Mutating a minibinder against a Shinella oryzae RbsD/FucU family protein

Target, the RbsD/FucU family protein of Shinella oryzae: MLIGIDPILTADLLHALKSMGHNDTIVIADRNFPASSLARRYLPLSGVDAPRVARAILSVMPLDEGPSPASAMTTAAADGRNAVTKELEQVVGQPLSLLTPPDFYAEATKAYMIVQSGEPRFYGNLILRKGVLPPQ

Starting minibinder: SEESEEKLRKRLGLIQDEAEVFLKSPDYNEAARRAARETLEALKRGDYEEVERGFEELEEANEAAQ

In silico complex, binder last:
């Protein structure tokens, strides 16, 4: 365990987050998502839900400041969002771009890594684009 | 209009996909499976009031899965 590092950030996840460059993406997927078959790099974290994984990643990974740095999967609800979508939006702290499932899958194949969470709710999927740290 | 009809078709497609996922998943209870079956049957009949009721039940089951 590390001081100041969220305990669900495993050695493999930290290695990936550190290795990602500017504009690389990471996907946080629900437990039904075809993560292993689509991922360039696959990491299961079945003991935690998607908002919890997102919070952990964003505690160490800078989010891109350009347009649409975070995307979620749209639902059939009137505004395209269900409860898990809104939870993810709260964690990210800004509005999420909504992608249809086919468009989300296409973007997921481009991601540096797909983390498959234990999220039992459908549509509990999120794409985060890595930003930069400002010069000190 | 054609735009309104296309929007409806896309939405009904998303509802159908969700119901099918509920039926295939071993993790959901009988109420969710019943709602999924009823939603799919309502889609086949074109009974869109019943499709909406079914979708509301599926979303409640999805929220409860946590």
């Amino acid at each position: 365990m590390l001081i100041g590092i969220d305990p669900i950030l495993t050695a493999d996840l930290l290695h990936a987050l550190k290795s990602m460059g500017h504009n690389d993406t990471i996907v946080i997927a629900d437990r039904n998502f075809p993560a292993s078959s689509l991922a360039r790099r696959y990491l299961p974290l079945s003991g935690v839900d998607a908002p919890r994984v997102a919070r952990a990643i964003l505690s160490v990974m800078p989010l891109d400041e350009g347009p649409s740095p975070a995307s979620a999967m749209t639902t059939a609800a009137a505004d395209g969002r269900n409860a898990v979508t809104k939870e993810l939006e709260q964690v990210v702290g800004q509005p999420l771009s909504l992608l249809t499932p086919p468009d989300f899958y296409a973007e997921a194949t481009k991601a540096y890594m797909i983390v498959q969470s234990g999220e039992p709710r459908f549509y509990g999927n999120l794409i985060l684009r890595k930003g930069v740290l400002p010069p000190q | 209009s054609e735009e309104s009809e296309e929007k409806l078709r896309k939405r009904l497609g998303l509802i159908q996909d969700e119901a099918e996922v509920f039926l295939k998943s071993p993790d959901y209870n009988e109420a969710a499976r019943r709602a999924a079956r009823e939603t799919l049957e309502a889609l086949k009949r074109g009974d869109y009031e019943e499709v909406e009721r079914g979708f509301e039940e599926l979303e409640e089951a999805n929220e409860a899965a946590q």

No measurement enters this account; all structures and effects on binding are predictions.

1. The first round combined L14I, D27S and E59Q. Binder L14 had rested against target A76 and P101, D27 had formed a salt bridge with target R31, and E59 had hydrogen-bonded to target N82. Binding was expected to decrease relative to the starting design, which remained the current lead. The variant had no reliable bound arrangement. Serine cannot supply the charge for a salt bridge, but the mutations could not be judged separately.

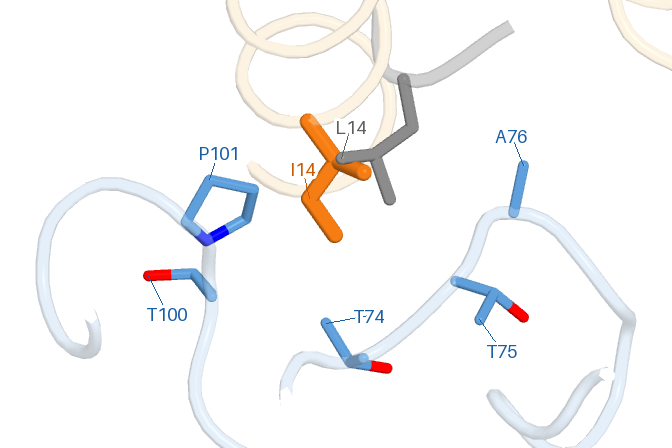
L14I beside target T74, A76 and P101, with the old side chain gray, the new one orange and target residues blue. Dashes in these pictures mark polar contacts in a single prediction; some don't hold up in repeat predictions, and the text doesn't count them.

2. V21F, N62V and A65K came next. Binder V21 had touched target F122 and A65 had touched target P120, while N62 had lain against target R121 and F122, hydrogen-bonding to the latter's backbone. In the prediction, the set seemed to hurt binding, and no dependable complex emerged. Valine lacks a hydrogen-bonding side chain, and the other replacements added bulk; either could have contributed.

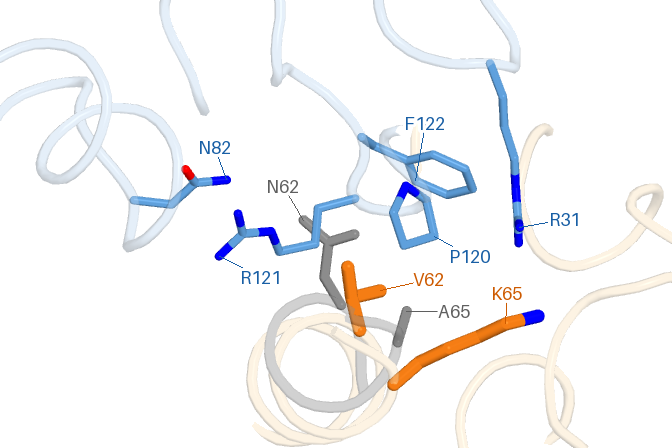
N62V and A65K near target P120, R121 and F122, with the variant overlaid on the earlier pose.

3. This round joined E18D, S25T and E59A. Binder E18 had both packed against and hydrogen-bonded to target Y123, S25 had grazed target N32, and E59 had bonded to target N82. The mutations yielded a looser predicted binder, whose placement was uncertain. Shortening both glutamates may have put their partners out of reach.

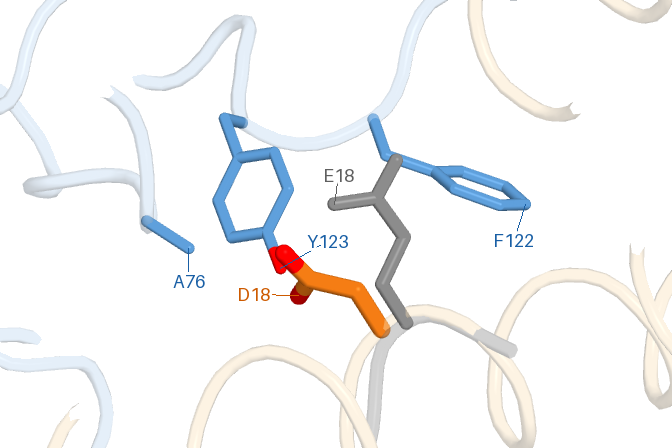
E18D near target F122 and Y123, with the variant overlaid on the earlier pose.

4. Y28H altered a binder loop residue that had leaned on target F122 and hydrogen-bonded to the backbone of target P120. The variant was predicted to bind worse and could not be placed with confidence. Histidine is shorter than tyrosine and perhaps could not reproduce those contacts in the starting arrangement.

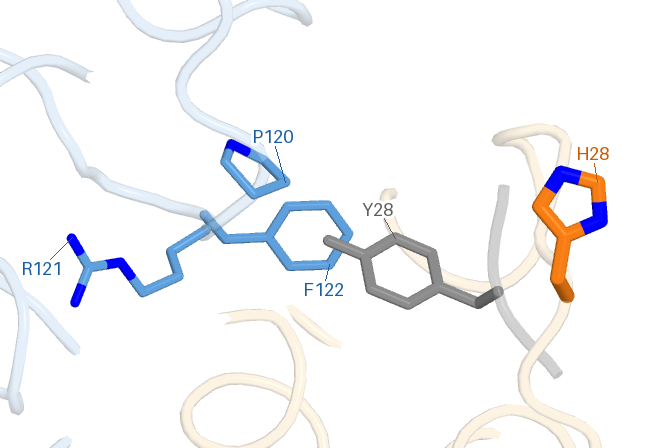
Y28H beside target P120, R121 and F122.

5. E18I, Y28W and A65M replaced binder residues that had met target Y123, the P120 backbone and F122, and P120, respectively. The computed assessment placed the variant below the current lead, with no settled binding mode. Adding hydrophobic surface at these positions had evidently not sufficed, although no single mutation could be blamed.

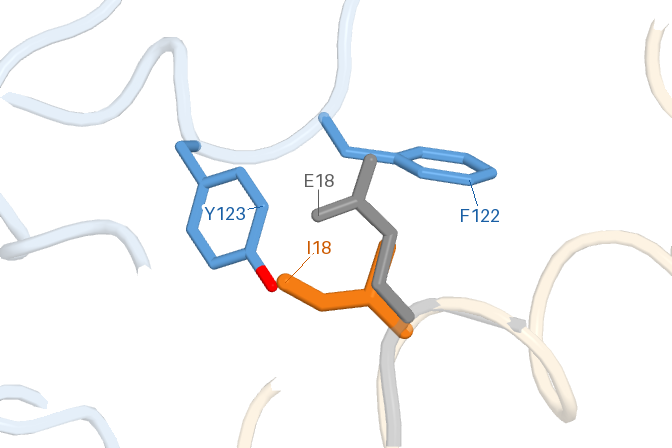
E18I near target F122 and Y123, with the variant overlaid on the earlier pose.

6. R11L, L14N and F22L all fell in the binder's first helix. R11 had hydrogen-bonded to the backbone of target A76, L14 had touched target A76 and P101, and F22 had packed against target F122. Together they made a poorer predicted binder with no trustworthy pose. The set removed a hydrogen-bond donor, made a nonpolar contact polar and gave up an aromatic ring, any of which might have mattered.

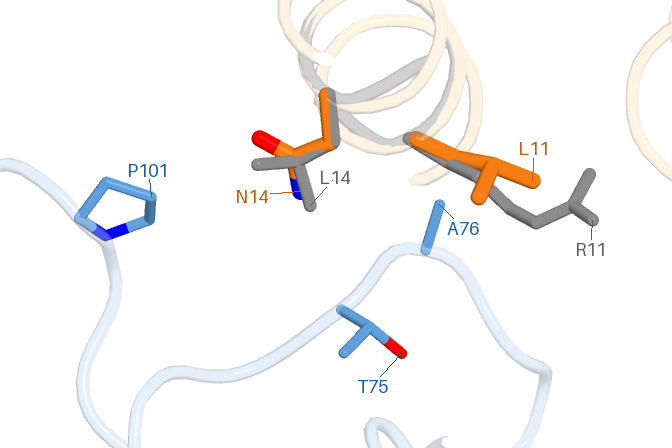
L14N and R11L near target T75, A76 and P101, with the variant overlaid on the earlier pose.

7. F22E was then tried alone, at the binder's ring-to-ring contact with target F122. Binding was expected to fall, and the model gave no reliable complex. A carboxylate is costly to strip of water and probably made a poor neighbor for the target's nonpolar ring.

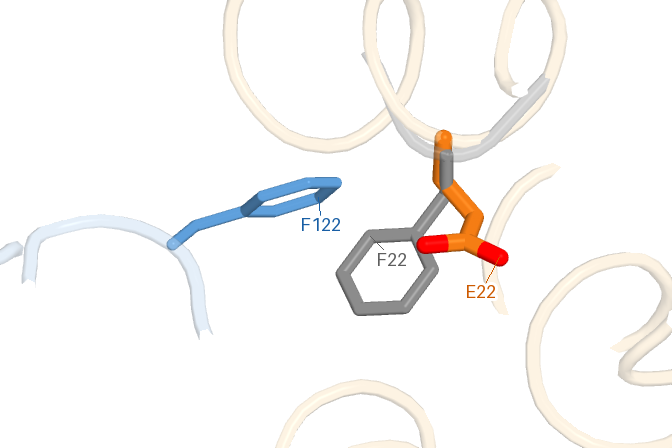
F22E near target F122, with the variant overlaid on the earlier pose.

8. L14I returned by itself, replacing the binder leucine that lay against target A76 and P101. It appeared to harm predicted binding and left the pose undetermined. Isoleucine is about as hydrophobic as leucine but branches closer to the backbone, so shape was the likelier cause. This mutation could have been enough to explain round 1.

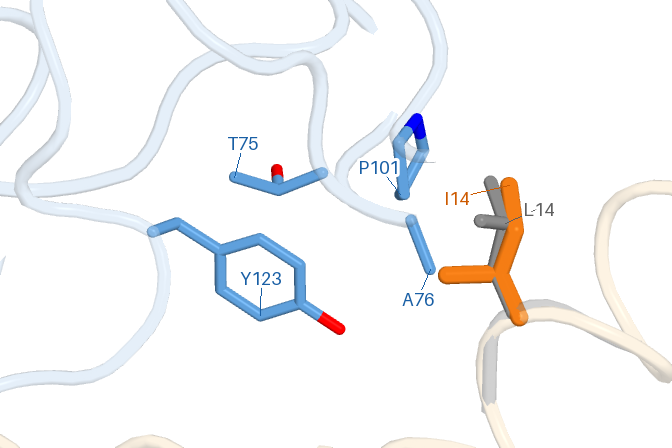
L14I near target A76, P101 and Y123, with the variant overlaid on the earlier pose.

9. D17F changed a residue in the binder's first helix that had made no consistent contact with the target. It yielded a tighter predicted binder and became the current lead. F17 packed against target P101, Y105 and F122. Binder L14 also reached target T74, and binder S25 gained a hydrogen bond to target N32. Proline and aromatic rings pack well together, so phenylalanine probably covered a hydrophobic patch that aspartate had left unused.

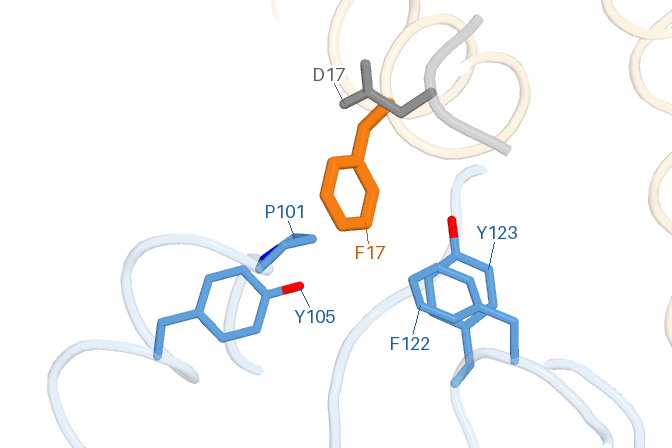
D17F among target P101, Y105, F122 and Y123.

10. On the D17F background, N62E replaced the asparagine in the binder's third helix that touched target R121 and F122 and hydrogen-bonded to the F122 backbone. The variant was predicted to bind far worse and had no credible pose. Glutamate is longer, charged and unable to donate a hydrogen bond, any of which might have disturbed a close fit against the target backbone.

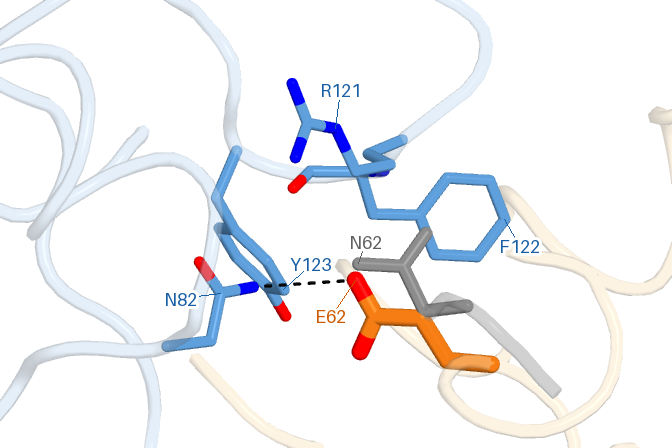
N62E beside target R121, F122 and Y123.

11. N62Q kept the amide of that binder residue, at the same contact with target R121 and F122, but lengthened it by one methylene group. The prediction put it far below the current lead, again without a dependable complex. Charge alone therefore seemed an insufficient explanation for round 10; the site apparently required asparagine's particular reach.

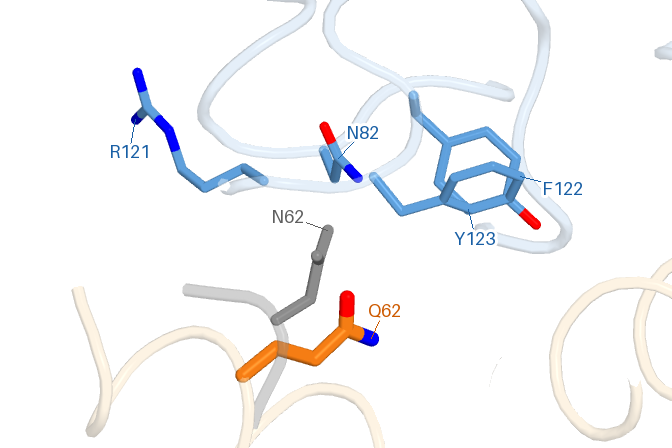
N62Q near target R121, F122 and Y123, with the variant overlaid on the earlier pose.

12. L14Y, N62L and A65S were introduced together. Binder L14 had touched target T74, A76 and P101, N62 had held its place at target R121 and F122, and A65 had touched target P120. The combination made a much poorer predicted binder with no clear binding mode. Tyrosine may have crowded the leucine site, and leucine could not offer the hydrogen bond at position 62, but their shares were unknown.

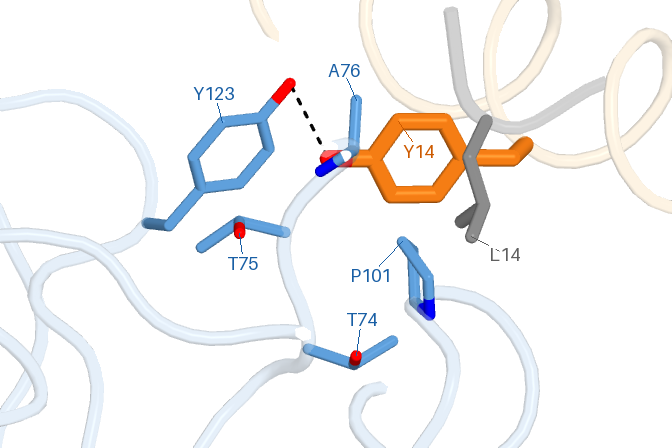
L14Y beside target T74, A76, P101 and Y123.

13. V21N put a small polar side chain in the binder's first helix, where valine had touched target F122. Binding was expected to increase greatly, and the mutation joined D17F in the current lead. N21 still packed against target F122, so the contacts did not explain the size of the gain.

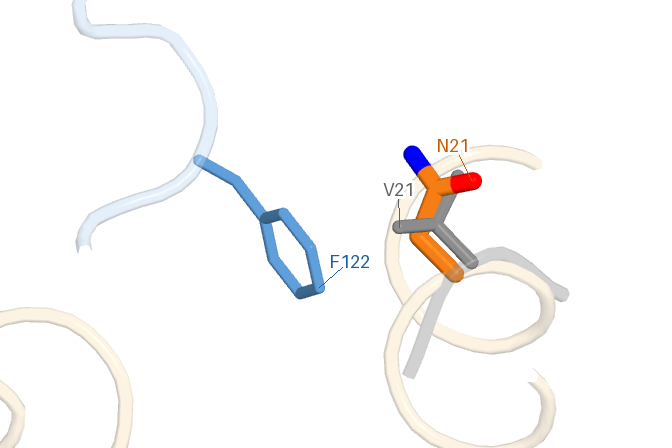
V21N beside target F122.

14. I15A, E18P and Y28K followed. Binder I15 had rested on target A76, E18 had packed against and bonded to target Y123, and Y28 had engaged target F122 and the P120 backbone. The set seemed to help predicted binding, and all three were carried forward. The binder shifted on the target. P18 lay against target F122 and Y123, A15 only brushed target A76 and Y123, and K28 made no lasting contact. Binder R11 gained packing with target A77 and A78, and the backbone of binder L14 hydrogen-bonded to target Y123. In exchange, binder F17 left target Y123, N21 left target F122, and S25 lost its bond to target N32. Smaller side chains may have let the helix settle differently against the aromatic rings, but no mutation could be credited alone.

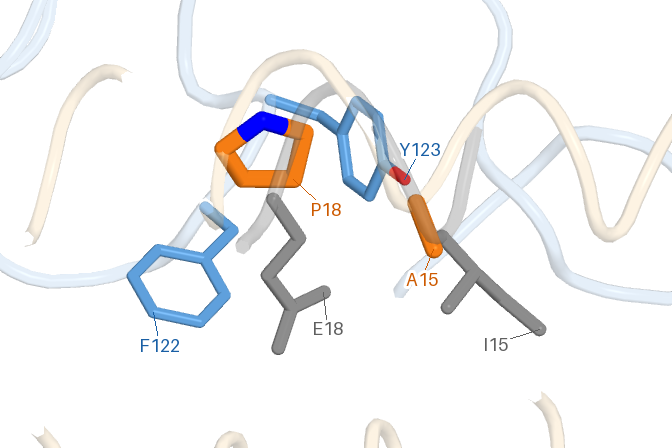
E18P and I15A beside target F122 and Y123, with the old binder overlaid on the new pose.

15. N21I, S25L and N62R were applied to this lead. In the shifted pose, binder N21 had touched target N32 and hydrogen-bonded to target Y105, S25 had skimmed target N32, and N62 had packed against target F122 while bonding to the P120 backbone. The result was a far looser predicted binder that could not be reliably positioned. Replacing both asparagines plausibly removed well-placed hydrogen bonds, though their effects were not separated from that of S25L.

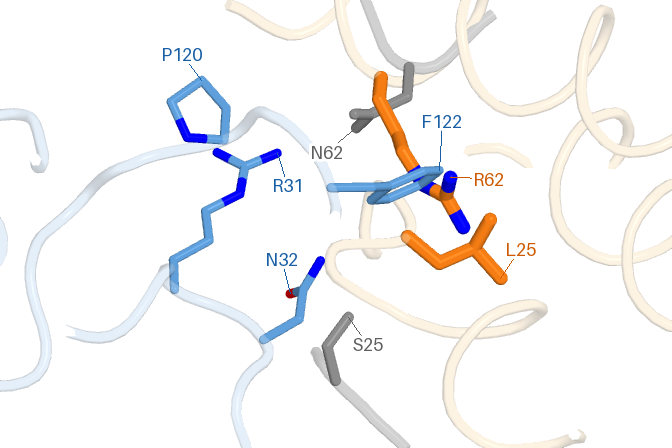
N62R and S25L near target R31, N32, P120 and F122, with the variant overlaid on the earlier pose.

16. F17Y added a hydroxyl to the binder ring that now lay against target P101, P102 and Y105. The variant was predicted to bind worse. Y17 kept the proline contacts but lost target Y105, and binder F55 parted from target A76. The hydroxyl may have been hard to accommodate on this largely nonpolar patch, displacing the ring.

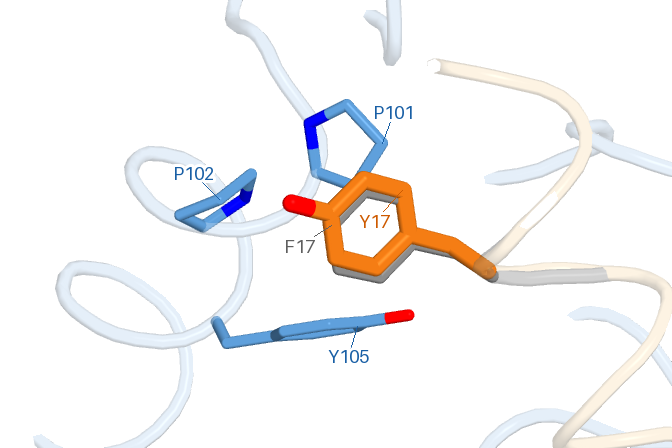
F17Y beside target P101, P102 and Y105.

17. N62W replaced the binder asparagine that met target F122 and the P120 backbone. Modelling placed it far below the current lead. W62 packed against target N32, P120 and F122, but the backbone hydrogen bond disappeared, as did the salt bridge from binder D27 to target R31 and the contact of binder F55 with target A76. Broader packing apparently could not replace the small amide's fit.

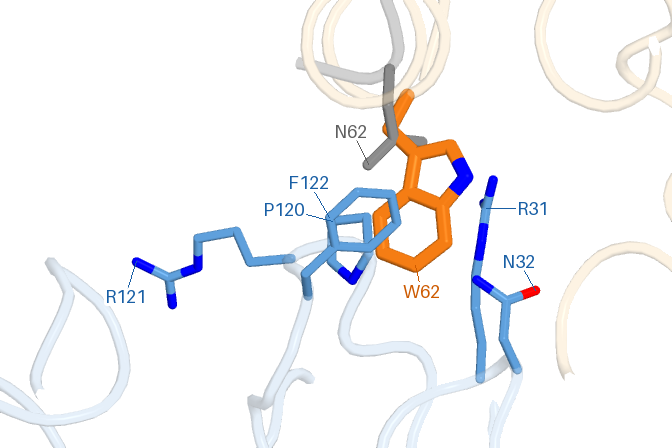
N62W among target R31, N32, P120 and F122.

18. F22Y added a hydroxyl to the binder phenylalanine that packed against target F122. This made a poorer predicted binder. Y22 retained the contact, so the contacts offered no clear explanation, although a preference for a wholly nonpolar ring would also fit round 7.

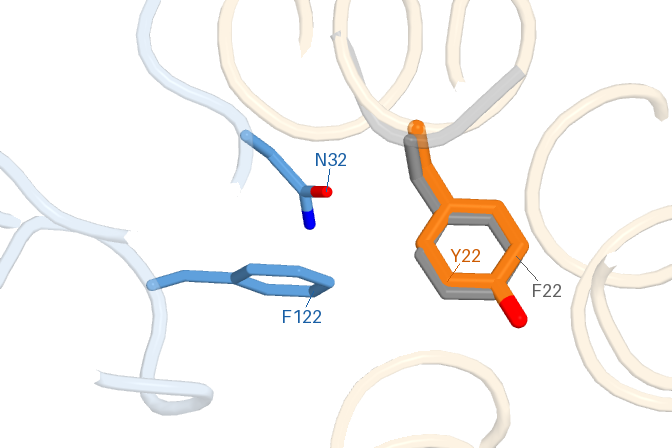
F22Y beside target N32 and F122.

19. D27E lengthened the binder loop residue that formed a salt bridge with target R31. Binding was expected to decrease relative to the current lead. E27 made no persistent target contact. Since the charge was unchanged, the longer, more flexible side chain probably positioned its carboxylate less well.

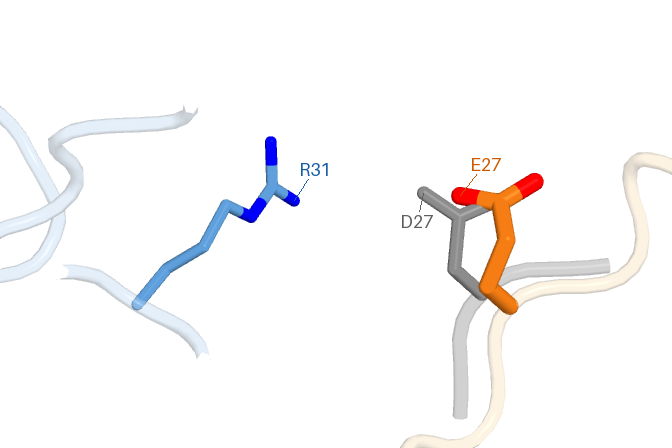
D27E beside target R31.

The best design was thus the lead from round 14, carrying I15A, D17F, E18P, V21N and Y28K. It was predicted to bind far better than the starting design, with a confidently modelled interface.

Its sequence: SEESEEKLRKRLGLAQFPAENFLKSPDKNEAARRAARETLEALKRGDYEEVERGFEELEEANEAAQ

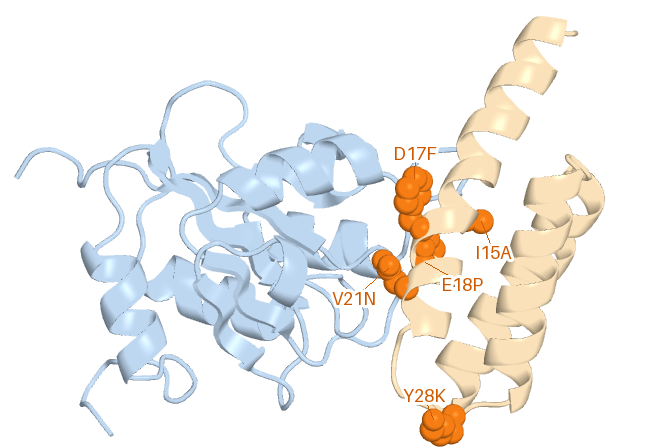
The final complex, with the target pale blue, the binder pale orange and side chains that differ from the start shown as orange spheres.

The predictions favored a binder that covered the target's proline and aromatic rings with closely fitting nonpolar groups. Phenylalanine suited binder position 17, against target P101, P102 and Y105, and position 22, against target F122. Leucine suited position 14, against target T74, A76 and P101. Binder P18, F55, L58 and E59 also gathered around target F122, although P18 was supported only in combination with A15 and K28, and the packing of the others was not tested individually.

Around this core, the predictions favored short polar side chains on the binder: asparagine at 21 for target Y105 and N32, asparagine at 62 for the target P120 backbone, and aspartate at 27 for target R31. Binder R11 held the backbone of target A76, though it was never mutated alone. The changes to avoid were a hydroxyl on either phenylalanine at 17 or 22, an acid at either position, isoleucine at 14, and longer or bulkier residues at 27 and 62. Even chemically conservative mutations lowered predicted binding at these sites, suggesting that shape and reach mattered as much as chemical class.